Engineer: The target is holo-[acyl-carrier-protein] synthase from an unclassified Spiroplasma: MIKSGIDIIQVNRVSLEDSFVRKVLHEEEINMLNLKISVDEKKQFLAGRWAAKEAIFKAQNHTIGYNKFNIKLIDGQLKVESELKVNISLSISHEKEYAVALALVE

The starting binder is a nanobody: DVQLVESGGGLVQPGGSLRLSCAASGRTSSLRNMGWFRQAPGKEREFIGAIVVSNRRTYYALSEKGRFTISRDNSKNTLYLQMNSLRPEDTAVYYCAAVEPDTSSSGDPEMYWGQGTLVTVSS

The predicted pose of the binder on its target:
């Protein structure tokens, strides 16, 4: 059975404060964030990751902290590394003002 | 793919200077930003600073005290870290990293790491 979750996050409303970033992002994702140049790019990245982790939560209703999910782009395809023993297919899309994510879990 | 190779590490006395290099090879025309990180024994990897490949604009971590300067030679695809006034607490493995631009609506560039080069600051 495939379960789905979707979420949308307004880019300019995300916080770049360290405590929030460390709650949402995995260590490897924080390294990626640090290589972004502008506040706008950082917020867009964080909004996308937050939307993705909310979408996974809606699909699976797990109890794992968001910073335990490491989302990586490998060969043009998003991969999700976590301690969950499920297959997660993830898509993230950005507009200037919003980030949207869809998670399919089987 | 992109390969990154750091060099120039070694033993240096306190107060000394050292210049690290990171040679990029492979599909390097796609790189957007490059940067330096370091990791001291038993500590988390620490961001030092980054440079935009296209215009060489630099920015540094807030903890950076102005002793380090990042530069890049675009003709050689080589990133540099000039370290001055070195202290024993600068002892670490120094890593080069690079990212490609966001090429999809996902906004998720690929990230590449070098193997690292050891810098030891000791009498």
């Amino acid at each position: 059975m495939i379960k789905s979750g979707i979420d949308i996050i307004q880019v300019n409303r995300v916080s770049l404060e360290d405590s929030f970033v460390r709650k949402v992002l995995h260590e490897e994702e924080i390294n990626m964030l640090n290589l972004k140049i502008s506040v706008d790019e950082k917020k867009q990245f964080l909004a996308g990751r937050w939307a993705a982790k909310e979408a996974i939560f809606k699909a699976q209703n797990h109890t794992i902290g968001y910073n335990k999910f490491n989302i990586k782009l490998i060969d043009g395809q998003l991969k999700v590394e976590s301690e969950l023993k499920v297959n997660i297919s993830l898509s993230i899309s950005h507009e200037k003002e919003y980030a949207v994510a869809l998670a399919l879990v089987e | 793919d992109v390969q990154l190779v750091e060099s120039g590490g070694g033993l240096v006395q306190p107060g000394g200077s050292l210049r690290l290099s990171c040679a990029a090879s492979g599909r390097t025309s796609s790189l957007r930003n490059m940067g330096w990180f370091r990791q001291a024994p038993g500590k988390e990897r620490e961001f030092i600073g980054a440079i935009v490949v296209s215009n060489r604009r630099t920015y540094y971590a807030l903890s950076e005290k102005g002793r380090f300067t990042i530069s890049r030679d675009n003709s050689k695809n080589t990133l540099y870290l000039q370290m001055n006034s070195l202290r024993p607490e600068d002892t670490a493995v120094y890593y080069c990293a690079a990212v490609e631009p966001d090429t999809s609506s996902s906004g998720d560039p690929e990230m590449y790491w070098g193997q690292g080069t050891l810098v030891t600051v000791s009498s």

Where does it sit?

Analyst: Mainly against the target's helical Asn31, Met32 and Leu35 and loop residue Ile37, with CDR3 reaching Leu73 and His94. Binder Arg32, Glu44 and Asp108 form salt bridges with target Glu41, Arg22 and Arg49, respectively. Numbering is sequential along each chain, not by an antibody scheme. All structures and outcomes here are computed, not measured.

Engineer: The first round swaps binder Ser105 to Gly and Pro109 to Gly, in CDR3. The serine's backbone hydrogen-bonds to target His94, and the proline rests on target Met32. How's binding affected?

Analyst: Positively, by prediction, and this becomes the baseline. Both glycines only graze the target, so contacts don't explain the gain. Added flexibility may let the loop settle more comfortably.

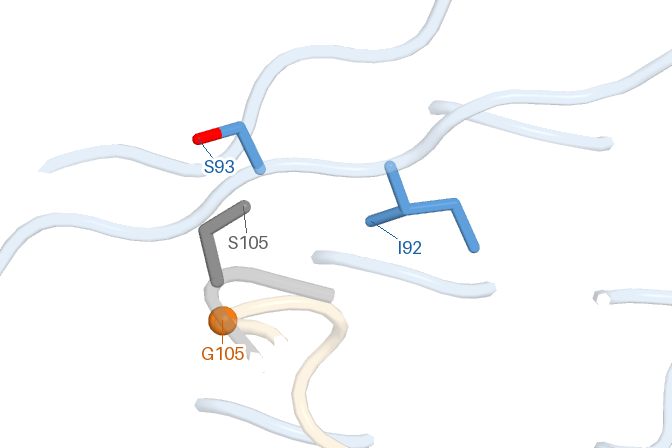
Ser105 to Gly beside target Ile92 and Ser93, with the old side chain gray, the new orange and target residues blue. In every panel, a dashed line is a polar contact in that particular model; the text follows the consensus of the predictions, so the two can differ.

Engineer: Gly107's backbone hydrogen-bonds to target Lys36, and Met111 lies against target Asn31, Met32 and Leu35. After Gly107 to Tyr and Met111 to Val, how well does it bind?

Analyst: Probably less well than the baseline, which stays. Tyr107 keeps the bond and adds target Glu41, Gln44 and His94, but Val111 retains only Met32. Either crowding by tyrosine or valine's shorter reach could be responsible.

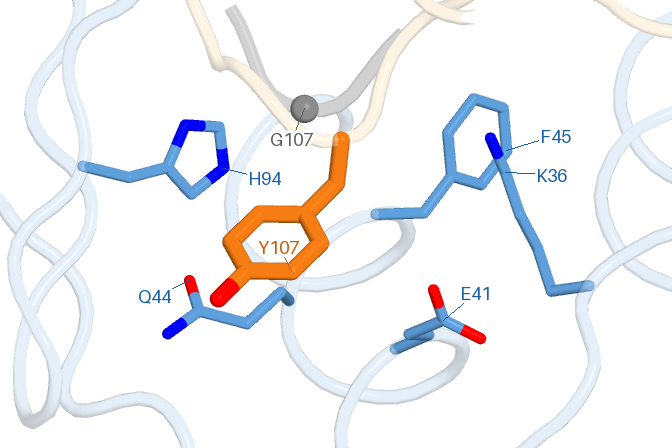
Gly107 to Tyr near target Lys36, Glu41, Gln44 and His94.

Engineer: In CDR1, Arg32 pairs with target Glu41, and Gly35 grazes target Leu35. Do Arg32 to Thr and Gly35 to Trp strengthen the hold?

Analyst: No, predicted binding gets far weaker, and the binder can't be placed reliably. Threonine cannot make the salt bridge, and tryptophan may not fit.

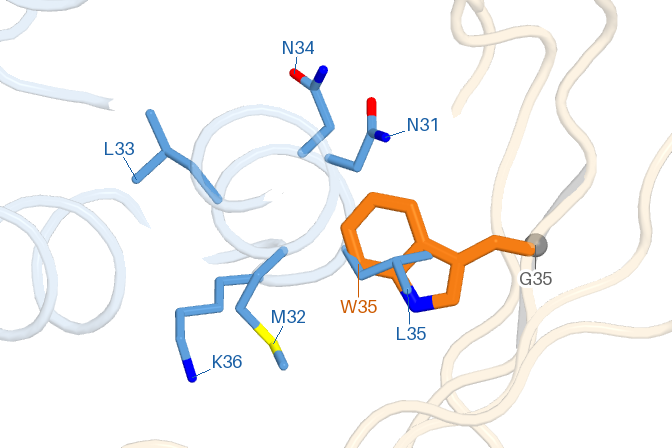
Gly35 to Trp, overlaid on the earlier pose, near target Asn34 and Leu35.

Engineer: Ser106 touches target Leu78, and Met111 still covers the target helix. How's binding affected by Ser106 to Thr and Met111 to Leu?

Analyst: It isn't, really, in the prediction, so neither is kept. Thr106 still meets Leu78, while Leu111 rests on target Met32 alone. Both conservative swaps seem tolerated.

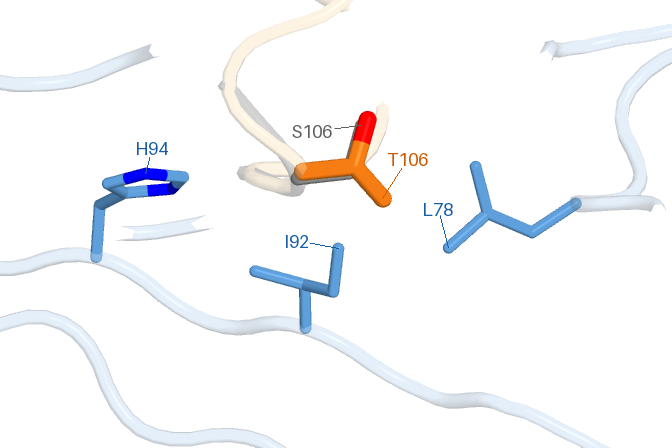
Ser106 to Thr beside target Leu78, Ile92 and His94.

Engineer: Asp108 touches target Phe45 and pairs with Arg49. Glu110 lies on target Leu73 and Ile74 and bonds to Asp75's backbone, despite their like charges. How well does it bind after Asp108 to Arg and Glu110 to Tyr?

Analyst: Probably far less well, with no dependable pose. Arg108 would put a positive charge opposite Arg49, though losing Glu110 may also matter.

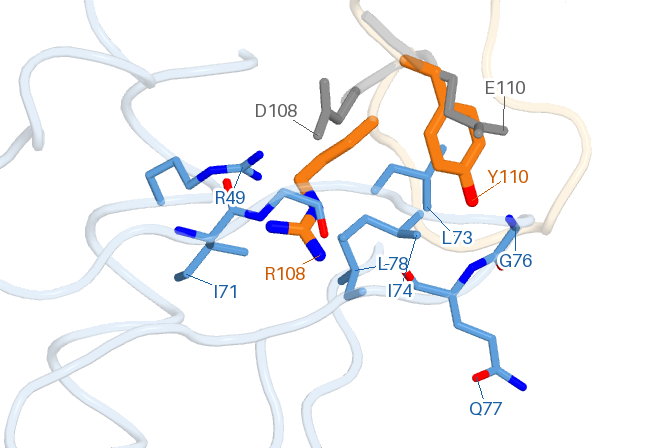
Asp108 to Arg and Glu110 to Tyr, overlaid on the earlier pose, near target Arg49 and Leu73.

Engineer: Arg32 pairs with target Glu41, and CDR2's Tyr59 leans on target Ile37. Do Arg32 to Gly and Tyr59 to Phe strengthen the hold?

Analyst: No, modelled binding gets far weaker. Phe59 still meets Ile37, but Gly32 has no lasting contact. The missing salt bridge is a plausible cause, though it isn't isolated.

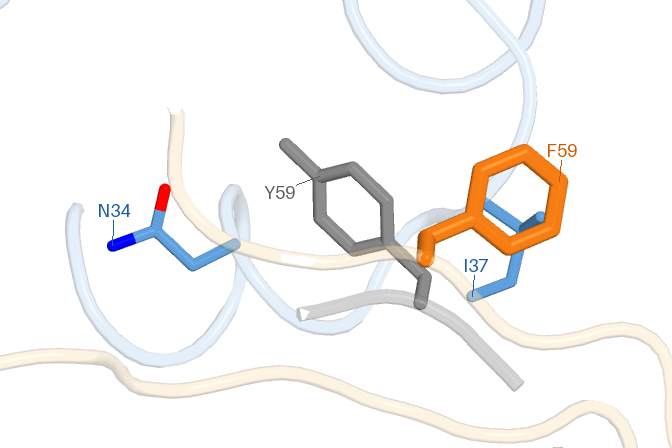
Tyr59 to Phe beside target Asn34 and Ile37.

Engineer: Gly35 skims target Leu35, and Gly109 skims target Met32 and Leu73. How's binding affected by Gly35 to Tyr and Gly109 to Phe?

Analyst: Very negatively, by prediction, and the placement is uncertain. This is the second such result with a ring at binder position 35, suggesting little room there.

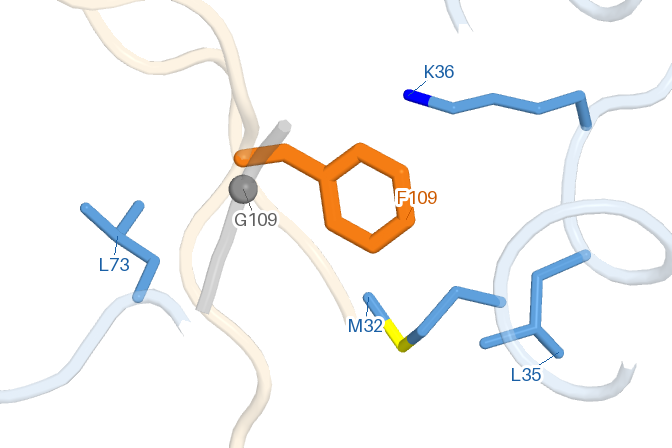
Gly109 to Phe near target Met32, Leu35, Lys36 and Leu73.

Engineer: In CDR2, Arg56 has no lasting contact and Arg57 brushes target Ile37, while CDR3's Met111 covers the helix. After Arg56 to Leu, Arg57 to Tyr and Met111 to Leu, how well does it bind?

Analyst: Probably better, and all three enter the baseline. Tyr57 settles on Ile37, Leu56 stays clear, and Leu111 only grazes the helix. Binder Trp113 gains a hydrogen bond to target Glu28, while binder Asn33 loses one to target Leu35. An aromatic ring against hydrophobic Ile37 may help, but the swaps share the credit.

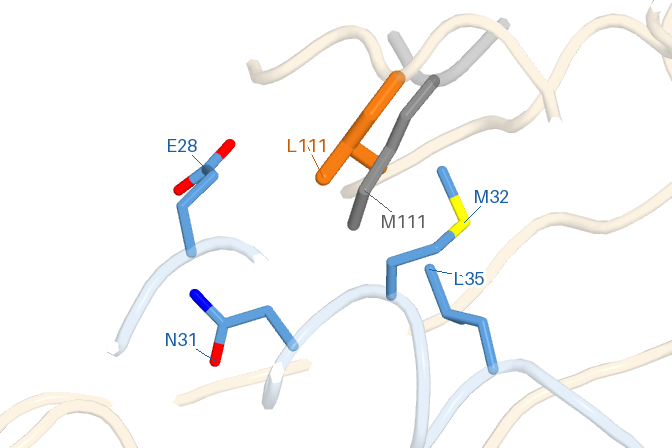
Met111 to Leu beside target Glu28, Asn31, Met32 and Leu35.

Engineer: Ala97 just reaches target Leu35, and Gly105 just reaches target Ile92. Do Ala97 to Leu and Gly105 to Leu tighten the hold?

Analyst: No, predicted binding gets far weaker, and no trustworthy pose emerges. One or both sites may be too cramped for leucine.

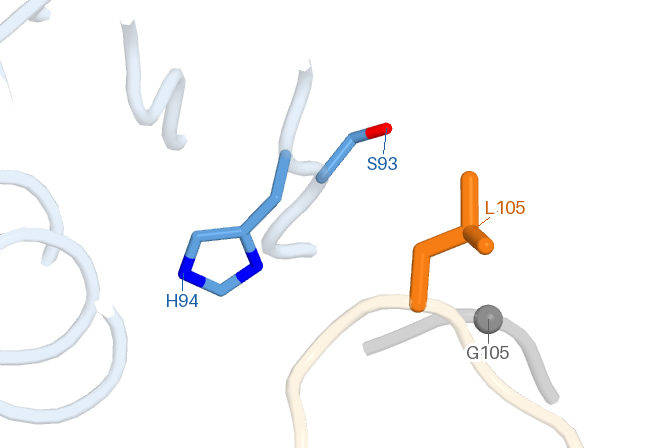
Gly105 to Leu beside target Ser93 and His94.

Engineer: Asp102 now rests on target Leu73, and Leu111 grazes target Glu28, Met32 and Leu35. How's binding affected by Asp102 to Met and Leu111 to Trp?

Analyst: Very negatively, as modelled. Met102 meets target Lys36, Phe45 and His94, and Trp111 meets target Met32 and Lys72. The new contacts don't explain the loss, though they may signal a displaced loop.

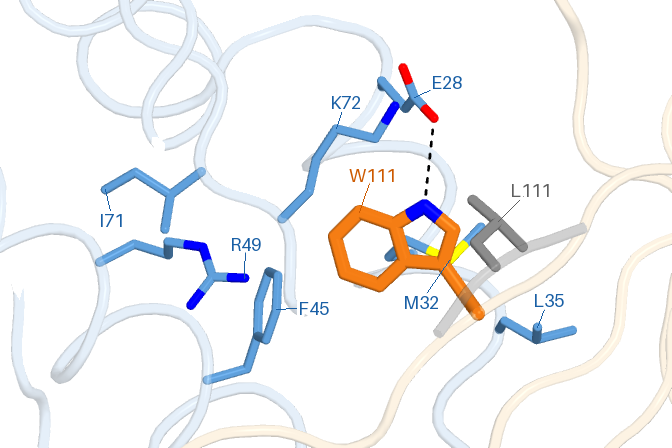
Leu111 to Trp near target Glu28, Met32 and Lys72.

Engineer: Tyr57 sits on target Ile37, and Leu111 skims the helix. After Tyr57 to Leu and Leu111 to Phe, how well does it bind?

Analyst: Probably less well. Leu57 keeps Ile37, and Phe111 covers target Asn31, Met32 and Leu35, but binder Val99 and Asp102 lose target Met32 and Leu73. The bulkier phenylalanine may push its neighbours aside.

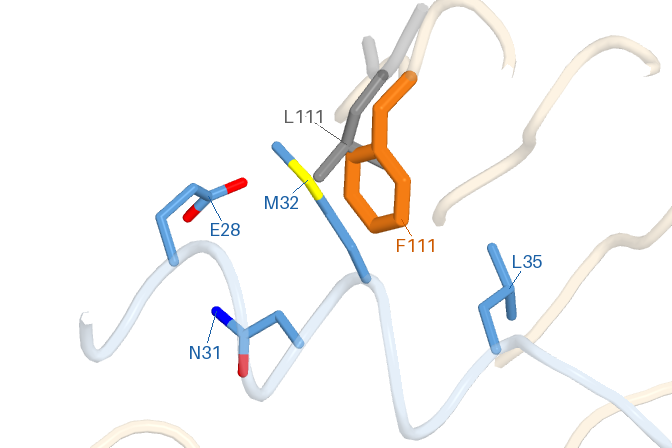
Leu111 to Phe beside target Asn31, Met32 and Leu35.

Engineer: CDR1's Asn33 brushes target Leu35 and Ile37, and Ser106's backbone bonds to target His94. Do Asn33 to Leu and Ser106 to Met strengthen the hold?

Analyst: No, computed binding gets weaker. Leu33 presses on Leu35, but Met106 merely brushes His94. The lost hydrogen bond may outweigh the added hydrophobic contact.

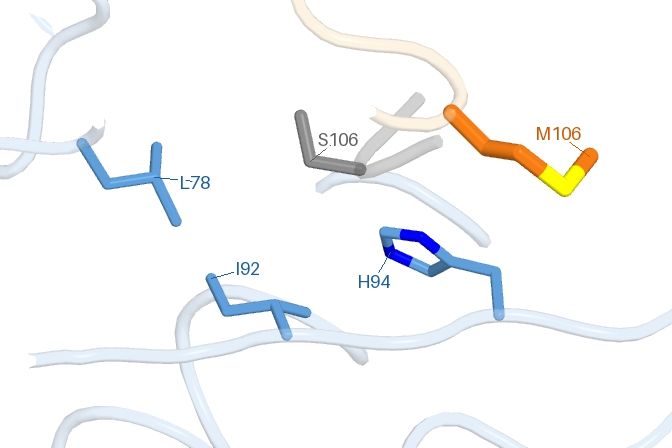
Ser106 to Met near target Leu78, Ile92 and His94.

Engineer: Gly107 lightly touches target Lys36 and His94, as Gly109 does target Met32 and Leu73. How's binding affected by Gly107 to Asn and Gly109 to Tyr?

Analyst: Hardly at all, by prediction, so the glycines stay. Asn107 lies against His94 and Tyr109 against Met32. A ring apparently fits at 109, which further implicates Tyr35 in the round with Phe109.

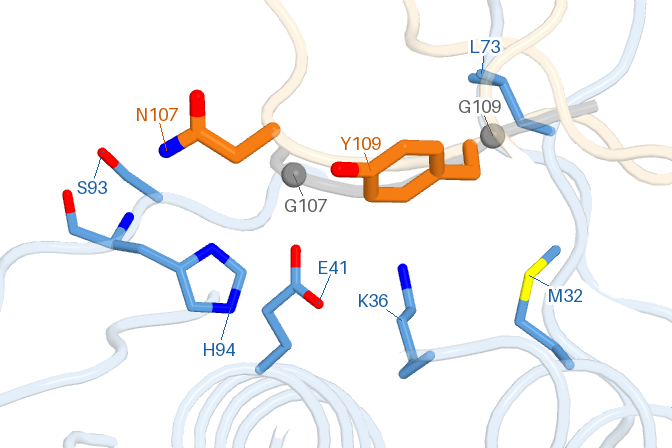
Gly109 to Tyr and Gly107 to Asn near target Met32, Lys36 and His94.

Engineer: Tyr57 covers target Ile37, Gly105 grazes target Ile92, and Leu111 skims the helix. After Tyr57 to Thr, Gly105 to Ala and Leu111 to Arg, how well does it bind?

Analyst: Probably far less well. Thr57 loses Ile37, Ala105 makes only faint contacts, and Arg111 lies against target Met32 and positively charged Lys72. Lost packing and charge repulsion could both contribute.

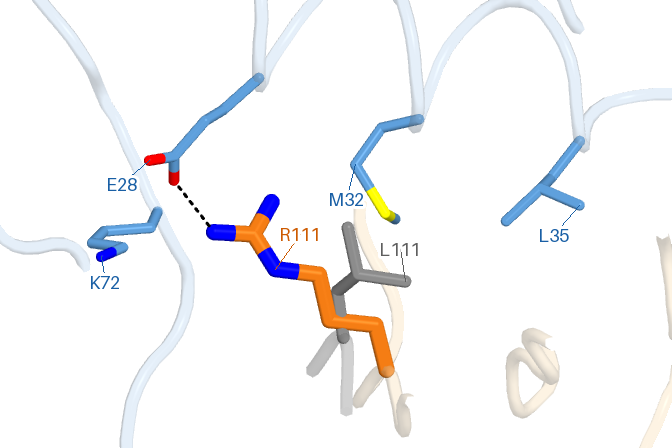
Leu111 to Arg near target Glu28, Met32 and Lys72.

Engineer: Ser104 brushes target Gly76, and Leu111 brushes the helix. Do Ser104 to Asp and Leu111 to Ile strengthen the hold?

Analyst: No, predicted binding weakens. Asp104 grazes target Leu73 and Ile92, and Ile111 presses on target Met32 and Leu35, but binder Trp113 loses its bond to target Glu28. Isoleucine's branching or the added charge may shift the loop.

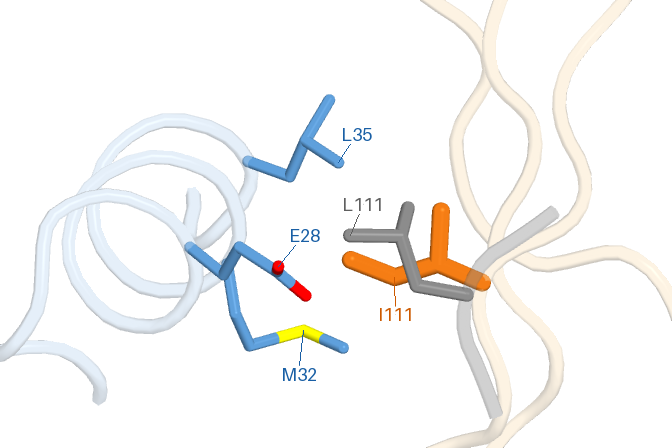
Leu111 to Ile beside target Glu28, Met32 and Leu35.

Engineer: Pro101 has no lasting contact, and Asp102 rests on target Leu73. How's binding affected by Pro101 to Lys and Asp102 to Glu?

Analyst: Positively, as modelled, and both join the baseline. Neither new residue consistently touches the target, so contacts offer no explanation. Removing proline might relax CDR3.

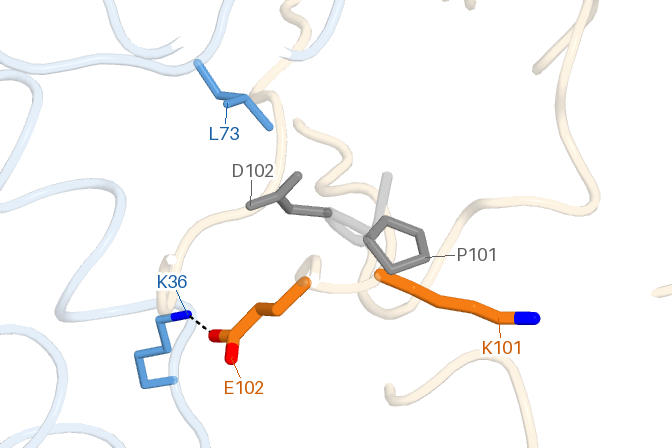
Asp102 to Glu and Pro101 to Lys, with target Lys36 and Leu73.

Engineer: Gly109 skims target Met32 and Leu73, while Glu110 holds target Leu73, Ile74 and Asp75's backbone. After Gly109 to Met and Glu110 to Lys, how well does it bind?

Analyst: Probably far less well. Met109 meets target Lys36, while Lys110 only grazes Met32 and Leu73. Lysine looks complementary to Asp75, but glutamate's packing and hydrogen bond seem to matter more.

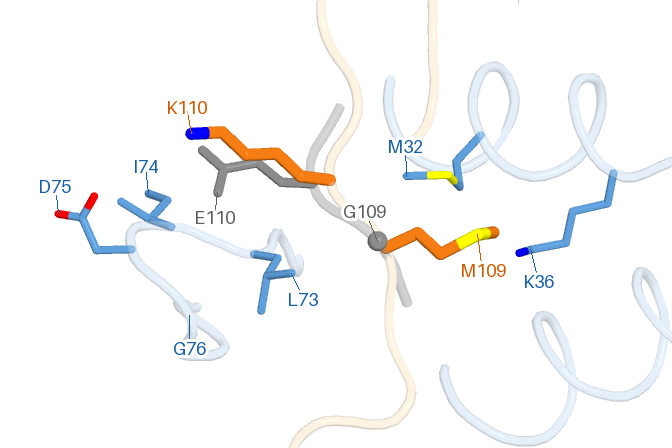
Glu110 to Lys and Gly109 to Met near target Lys36, Leu73 and Asp75.

Engineer: Tyr59 now lies on target Leu35 and Ile37 and bonds to Leu35's backbone, while Leu111 grazes the helix. Do Tyr59 to Phe and Leu111 to Tyr strengthen the hold?

Analyst: No, computed binding gets weaker. Phe59 keeps the packing but, lacking the hydroxyl, loses the bond. Tyr111 bonds to target Met32's backbone and covers Met32 and Leu35, both of which binder Val99 loses. Either loss could be the cost.

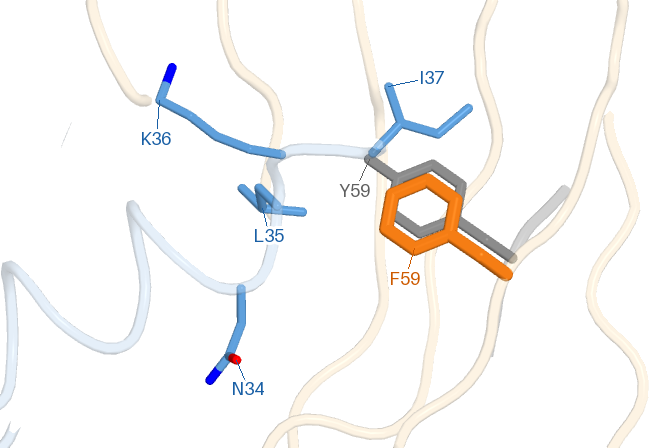
Tyr59 to Phe beside target Leu35, Lys36 and Ile37.

Engineer: Arg32 pairs with target Glu41, and Gly109 brushes target Met32 and Leu73. How's binding affected by Arg32 to Tyr and Gly109 to Trp?

Analyst: Negatively, by prediction. Tyr32 hydrogen-bonds to Glu41, and Trp109 meets target Met32, Lys36 and Glu41. A neutral hydrogen bond may be a poor substitute for the salt bridge.

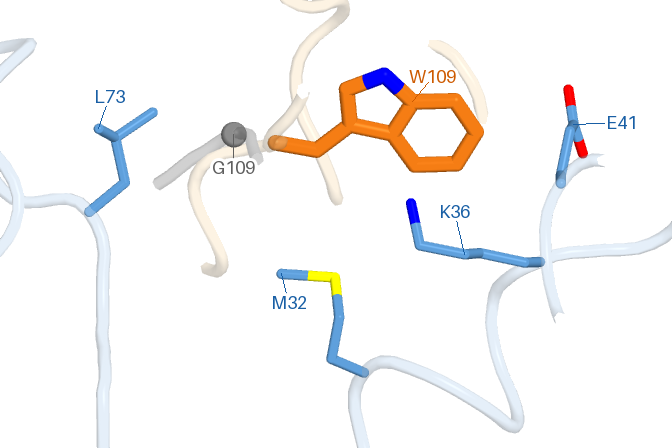
Gly109 to Trp near target Met32, Lys36 and Glu41.

Engineer: Which design comes out best?

Analyst: The one carrying Arg56 to Leu, Arg57 to Tyr, Pro101 to Lys, Asp102 to Glu, Ser105 to Gly, Pro109 to Gly and Met111 to Leu. It is predicted to bind far better than the start, with a confidently modelled interface: DVQLVESGGGLVQPGGSLRLSCAASGRTSSLRNMGWFRQAPGKEREFIGAIVVSNLYTYYALSEKGRFTISRDNSKNTLYLQMNSLRPEDTAVYYCAAVEKETSGSGDGELYWGQGTLVTVSS

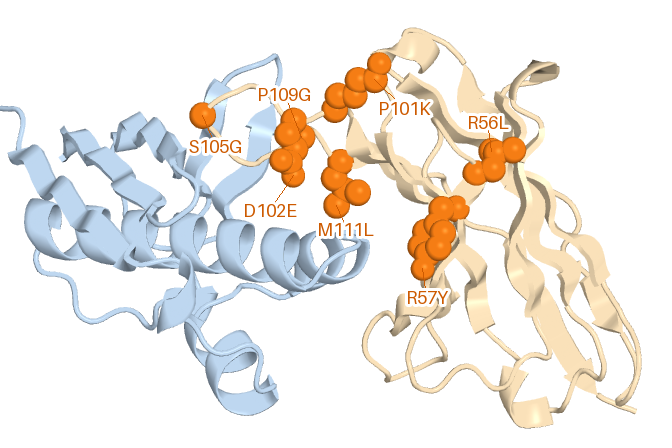
The final complex, with the target pale blue, the binder pale orange and changed side chains as orange spheres.

Engineer: What does this target want from a binder?

Analyst: The predictions favor hydrophobic and aromatic cover from target Asn31 to Ile37, supplied by binder Phe37, Phe47, Val52, Tyr57, Tyr59, Val99 and Trp113. Around it, they favor salt bridges from binder Arg32, Glu44 and Asp108, plus hydrogen bonds from binder Tyr59, Glu110 and Trp113. In CDR3, they lean toward glycine at 105, leucine at 111 and no proline at 101 or 109.

They disfavor bulk at binder position 35, leucines at 97 and 105 together, aromatics or arginine at 111, losing Arg32, and charge reversal at 108 or 110. Every swap comes with at least one other, so these preferences are inferences, and added contact alone often brings no predicted gain.